# Side-chain changes in a nanobody directed at a Paenibacillaceae protein

The target is a cytosolic protein from Paenibacillaceae.

Target sequence: MDGINNILDVKALLRRFGIVIYMGDRLTDYEMWEEELRELYQESMIDMEEFRAAMMILQKAKRNDVDV

Starting nanobody, numbered sequentially along the chain: QVQLVESGGGLVQPGGSLRLSCAASGFTSSDNTMIWVRQAPGKGPEWIAYIETSSSISRDDSTKGRFTISRDNAKNTLYLQMTSLKPEDTALYYCARGAGYYRSQIYRGPGTQVTVSS

All structures and binding outcomes described here are computed predictions rather than measurements.

## R103G

Mutant R103G shows enhanced predicted binding and becomes the parent, the design on which further changes are made. In the binder's CDR3, Arg103 lies against target Glu35 and forms a salt bridge with Glu36, whereas glycine only grazes Glu36. Elsewhere, binder Tyr102 gains contact with target Met23, and Ile106 trades target Leu40 for Met45. Exposed salt bridges often contribute little, and a more flexible loop may settle better against the target.

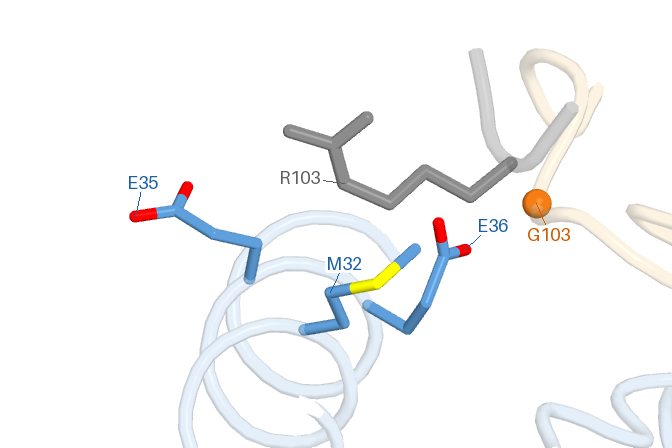
R103G beside target Met32, Glu35 and Glu36, with the old side chain in gray, the new residue in orange and the target's residues in blue. In every panel, a dashed line is a polar contact in that particular model; a bond that most other predictions lack is treated as absent in the text.

## A96M

Adding A96M to the binder should make binding far weaker. Ala96, at the base of CDR3, rests against target Met45, and with methionine in its place the complex cannot be modelled reliably. The likely cause is crowding of a space suited to a methyl group. Alanine stays.

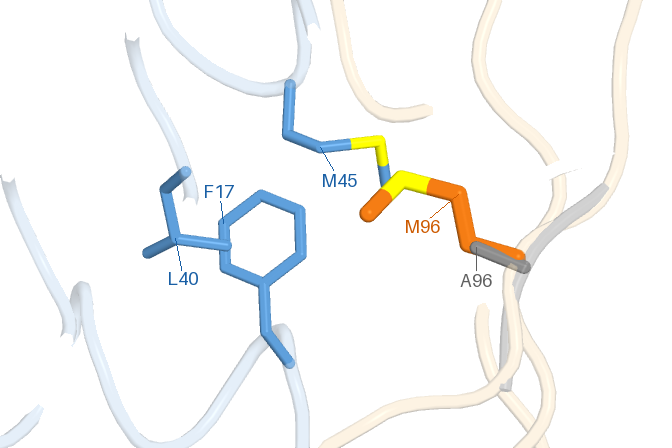
A96M laid onto the parent's pose, with target Phe17, Leu40 and Met45.

## I106V

Checked in silico, I106V looks like a downgrade and is set aside. Ile106 in CDR3 contacts target Phe17, Glu39 and Met45, and has a backbone hydrogen bond to Glu39. Valine keeps that bond and the Met45 contact but exchanges the other packing for target Leu40, while binder Gln105 meets Glu39. One carbon shorter, valine probably fills this largely hydrophobic site less completely.

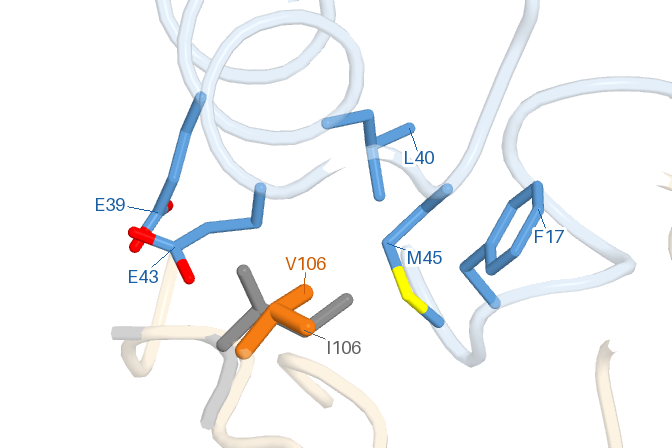
I106V among target Phe17, Glu39, Leu40, Glu43 and Met45.

## Q105R

Carrying Q105R, the modelled complex appears about as stable as the parent's, and the change is not kept. Gln105 in CDR3 only brushes target Glu39. Arginine lies along that glutamate and forms a salt bridge with it, but binder Tyr102 loses target Met23. The gain and the loss may cancel.

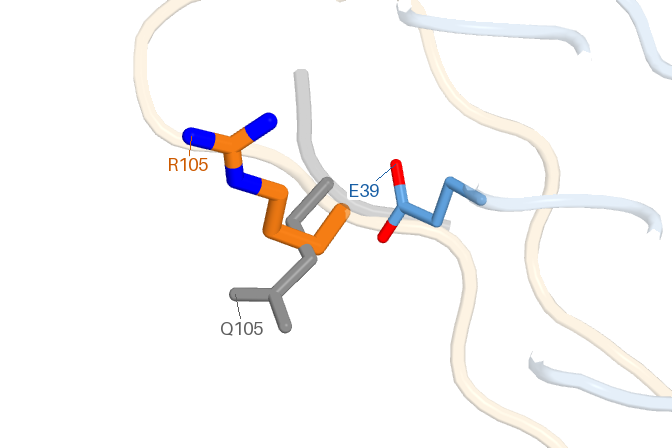
Q105R next to target Glu39.

## E52S

Mutant E52S has diminished predicted binding, so glutamate remains. Glu52 in CDR2 makes only marginal contact with target Arg15 in this parent, although the pair forms a salt bridge in the starting design. The mutant yields no dependable binding geometry. Serine is short and neutral, and presumably gives up a useful attraction to the arginine.

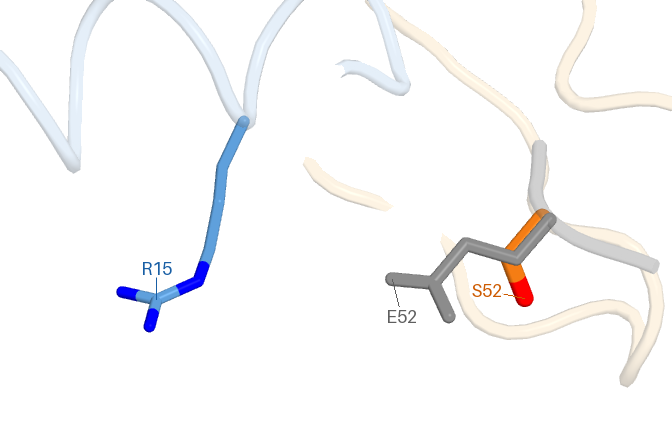
E52S next to target Arg15.

## S104G+I106V

Adding S104G+I106V should weaken binding, and neither change is carried forward. In CDR3, Gly104 makes a backbone hydrogen bond to target Glu36, which serine hardly reaches. Val106 keeps its backbone bond to target Glu39 but rests on Leu40 in place of Phe17, Glu39 and Met45, and binder Tyr102 loses target Met23. I106V is unfavorable alone, and the glycine evidently does not rescue it.

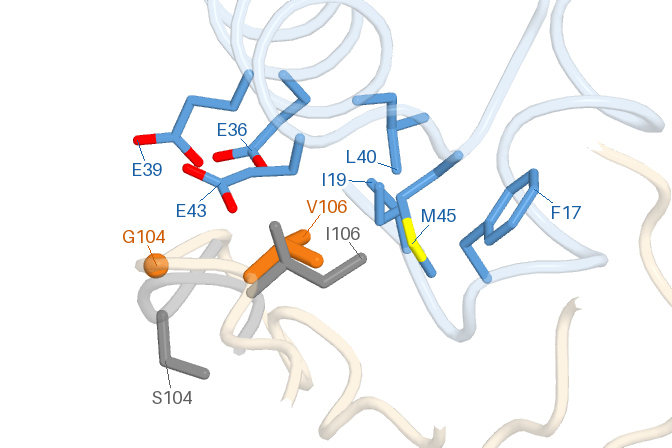
S104G+I106V with target residues including Phe17, Glu36, Glu39, Leu40 and Met45.

## E52Y

By computation, E52Y looks like a severe downgrade. The binder's glutamate near target Arg15 gives way to a bulky neutral ring, and the mutant cannot be placed on the target with confidence. Since both a small and a large uncharged replacement fare poorly, the negative charge probably matters, with bulk perhaps an added penalty. Glu52 is retained.

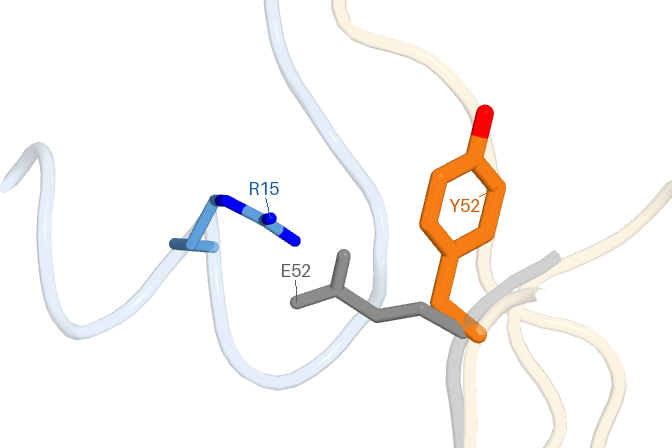
E52Y superimposed on the parent's pose, with target Arg15.

## Y101G

With Y101G, the complex is predicted to be about as stable as before, and the parent stands. Tyr101 in CDR3 leans on target Val20, while glycine merely skims Gly18 and Val20. Binder Asp60 gains a salt bridge to target Arg16, and binder Gln105 meets target Glu39. Either the ring contributes little or these contacts make up for it.

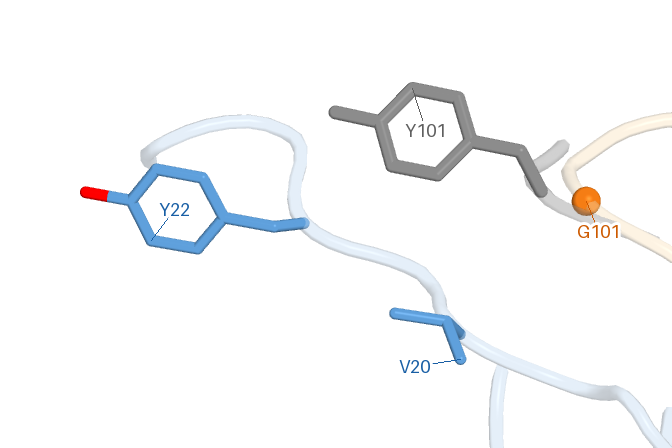
Y101G near target Val20 and Tyr22.

## S29I+S55G

Mutant S29I+S55G shows enhanced binding in the prediction and becomes the new parent. Neither position 29 in CDR1 nor position 55 in CDR2 touches the target consistently, before or after, so the contacts do not explain the gain. An effect on loop shape is possible, but neither change can be credited individually.

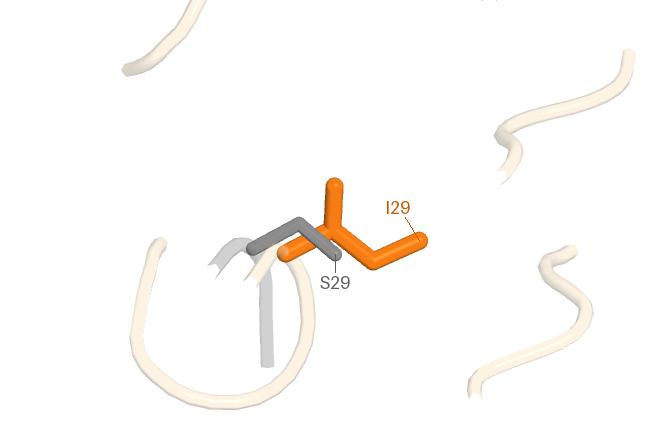
S29I, with no target residue near enough to be drawn.

## Y50V

Adding Y50V should leave binding much the same, and the change is not adopted. Tyr50 in CDR2 lies against target Arg16, which valine scarcely reaches. The backbone hydrogen bond between binder Ala99 and target Phe17 is also lost. The even result suggests that the aromatic ring is dispensable.

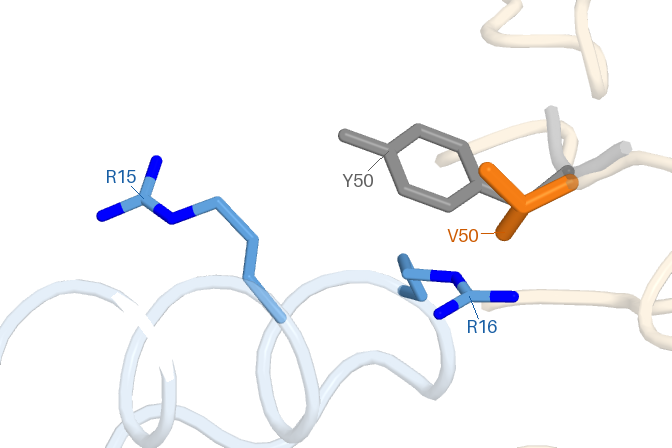
Y50V beside target Arg15 and Arg16.

## Q105R revisited

Computed on the parent that now includes S29I+S55G, Q105R again makes little difference. Where the binder's glutamine has only slight contact with target Glu39, arginine rests against it and forms salt bridges to both Glu39 and Glu43. The cost of stripping water from these charges and ordering a long side chain may offset the attraction. Gln105 stays.

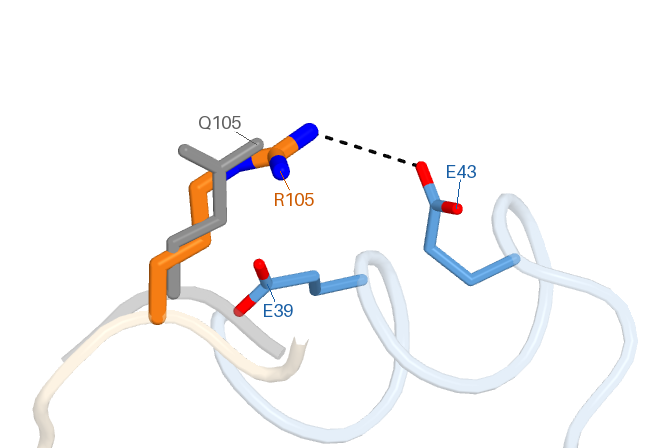
Q105R with target Glu39 and Glu43.

## Y50W

Carrying Y50W, the modelled complex appears far less stable than the parent's, and the change is dropped. Tryptophan contacts target Arg15, whereas tyrosine contacts Arg16, which suggests that the larger ring cannot occupy the same space. Binder Asp60 gains a salt bridge to target Arg16 and binder Gln105 meets target Glu39, but these do not compensate.

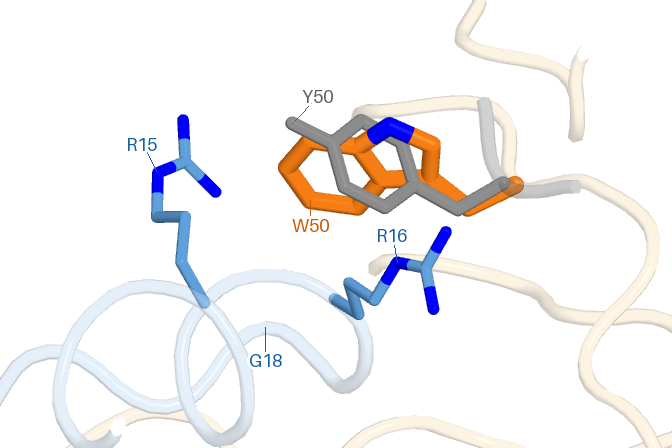
Y50W beside target Arg15, Arg16 and Gly18.

## I106Y

Mutant I106Y has greatly diminished predicted binding. In this parent, Ile106 sits against target Glu39, Leu40 and Met45 and keeps its backbone bond to Glu39. With tyrosine, no convincing arrangement of the complex emerges. Valine seems too small for this site and tyrosine too large, implying a close fit around isoleucine, which is kept.

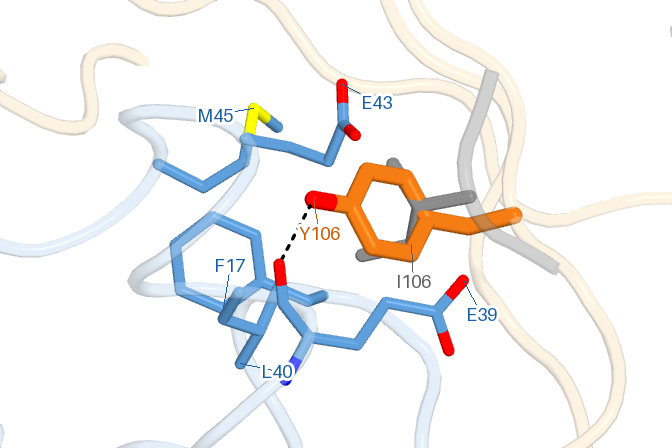
I106Y among target Phe17, Glu39, Leu40, Glu43 and Met45.

## Y50I

Adding Y50I is expected to make binding far weaker, so the parent is unchanged. Isoleucine gives up the tyrosine's packing against target Arg16 and only grazes Arg15 and Arg16. Valine loses the same packing without penalty, so the contacts do not account for the drop. The extra carbon on a branched side chain may fit poorly within the binder.

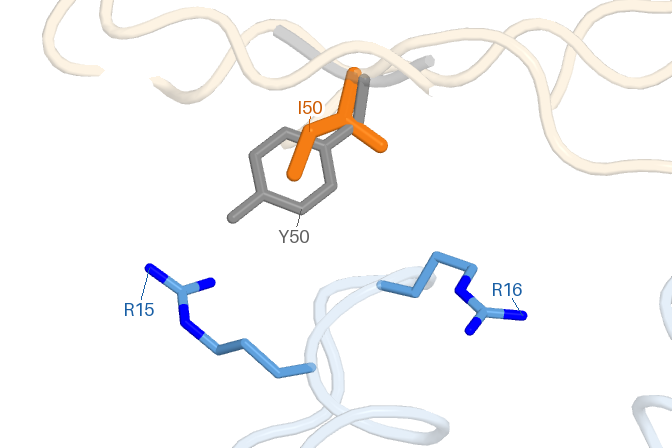
Y50I beside target Arg15 and Arg16.

## Y50A

Checked in silico, Y50A looks like an upgrade and is carried forward. Alanine has little contact with target Arg16, which now forms a salt bridge with Asp60 of the binder's framework. Removing the ring may give the arginine room to pair well. The bridge alone is not a sufficient explanation, since it also appears with the neutral Y101G and the strongly unfavorable Y50W.

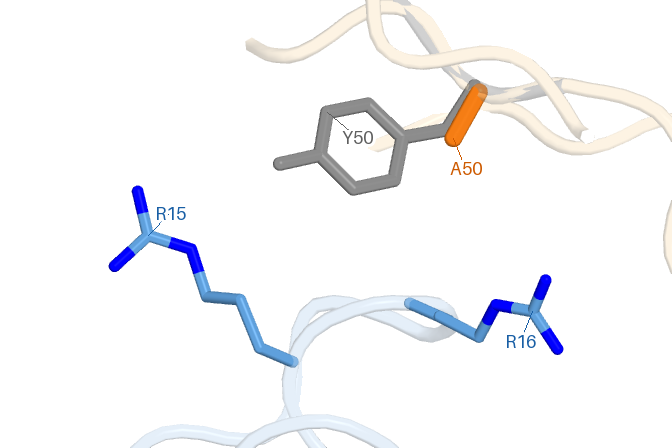
Y50A beside target Arg15 and Arg16.

## G98F+Y102F

With G98F+Y102F, the predicted complex appears far less stable, and both CDR3 changes are discarded. In the parent, Gly98 lightly touches target Phe17, and Tyr102 lies against target Met23 and Met32. The mutant has no reliable placement. Putting a ring where there was no side chain seems more disruptive than removing a hydroxyl, but neither change is tested alone.

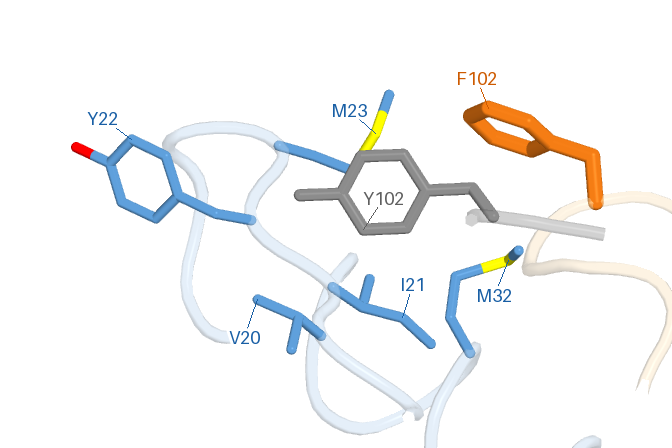
Y102F with target Val20, Ile21, Tyr22, Met23 and Met32.

## I35P

Mutant I35P shows enhanced computed binding and is kept. At the end of CDR1, proline contacts target Phe17, as isoleucine does. Around it, binder Thr33 gains contact with Phe17 and Ala99 with target Gly18, while binder Ser104 forms a hydrogen bond to target Glu36. The compact, nonpolar ring may let the target's phenylalanine and the adjoining loop sit closer to the binder.

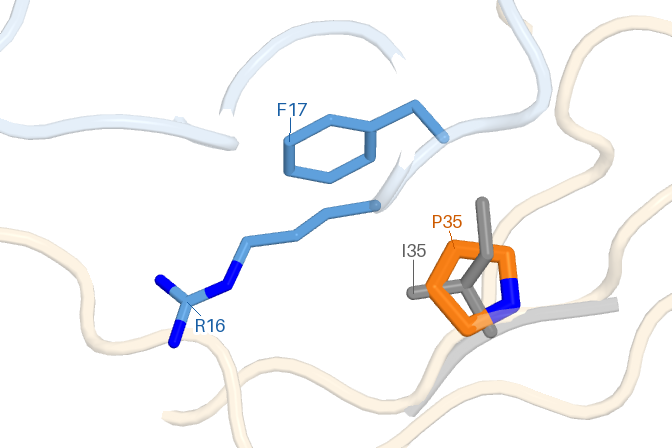
I35P next to target Arg16 and Phe17.

## The resulting design

The best design of the series carries S29I+I35P+Y50A+S55G+R103G. It is predicted to bind far better than the starting nanobody, and its interface is modelled with confidence.

Final sequence: QVQLVESGGGLVQPGGSLRLSCAASGFTISDNTMPWVRQAPGKGPEWIAAIETSGSISRDDSTKGRFTISRDNAKNTLYLQMTSLKPEDTALYYCARGAGYYGSQIYRGPGTQVTVSS

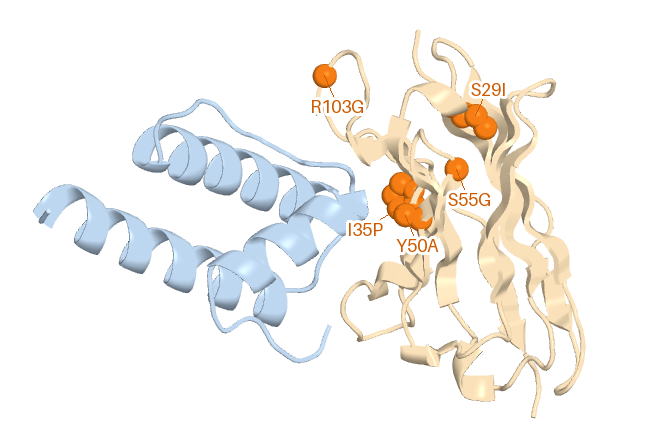
The whole final complex, with the target in pale blue, the binder in pale orange and the side chains that differ from the start as orange spheres.

## What this target wants from a binder

The predictions favor a closely fitted nonpolar surface around target Phe17 and Met45. Binder Thr33, Pro35 and Trp47 surround Phe17, while Val37, Pro45, Tyr94, Ala96, Ile106 and Arg108 gather around Met45, so the framework carries much of the interface. Among the residues tried, the preferred ones are proline at 35, alanine at 96 and isoleucine at 106.

Hydrogen bonds involving the backbone border this core, linking binder Trp47, Ala99, Ile106 and Tyr94 to target Arg16, Phe17, Glu39 and Ser44, respectively. The models also favor acidic partners for the target's arginines, with binder Glu52 facing Arg15 and Asp60 facing Arg16. Nearby, alanine does best at binder position 50, although size alone does not order the results there.

The target's glutamates offer less predicted reward for charge pairing: arginine adds no net benefit at binder position 105, and glycine outperforms it at 103. The changes that the predictions disfavor are bulk at 96, a shorter or aromatic side chain at 106, loss of the acid at 52, tryptophan or isoleucine at 50, and the combination G98F+Y102F.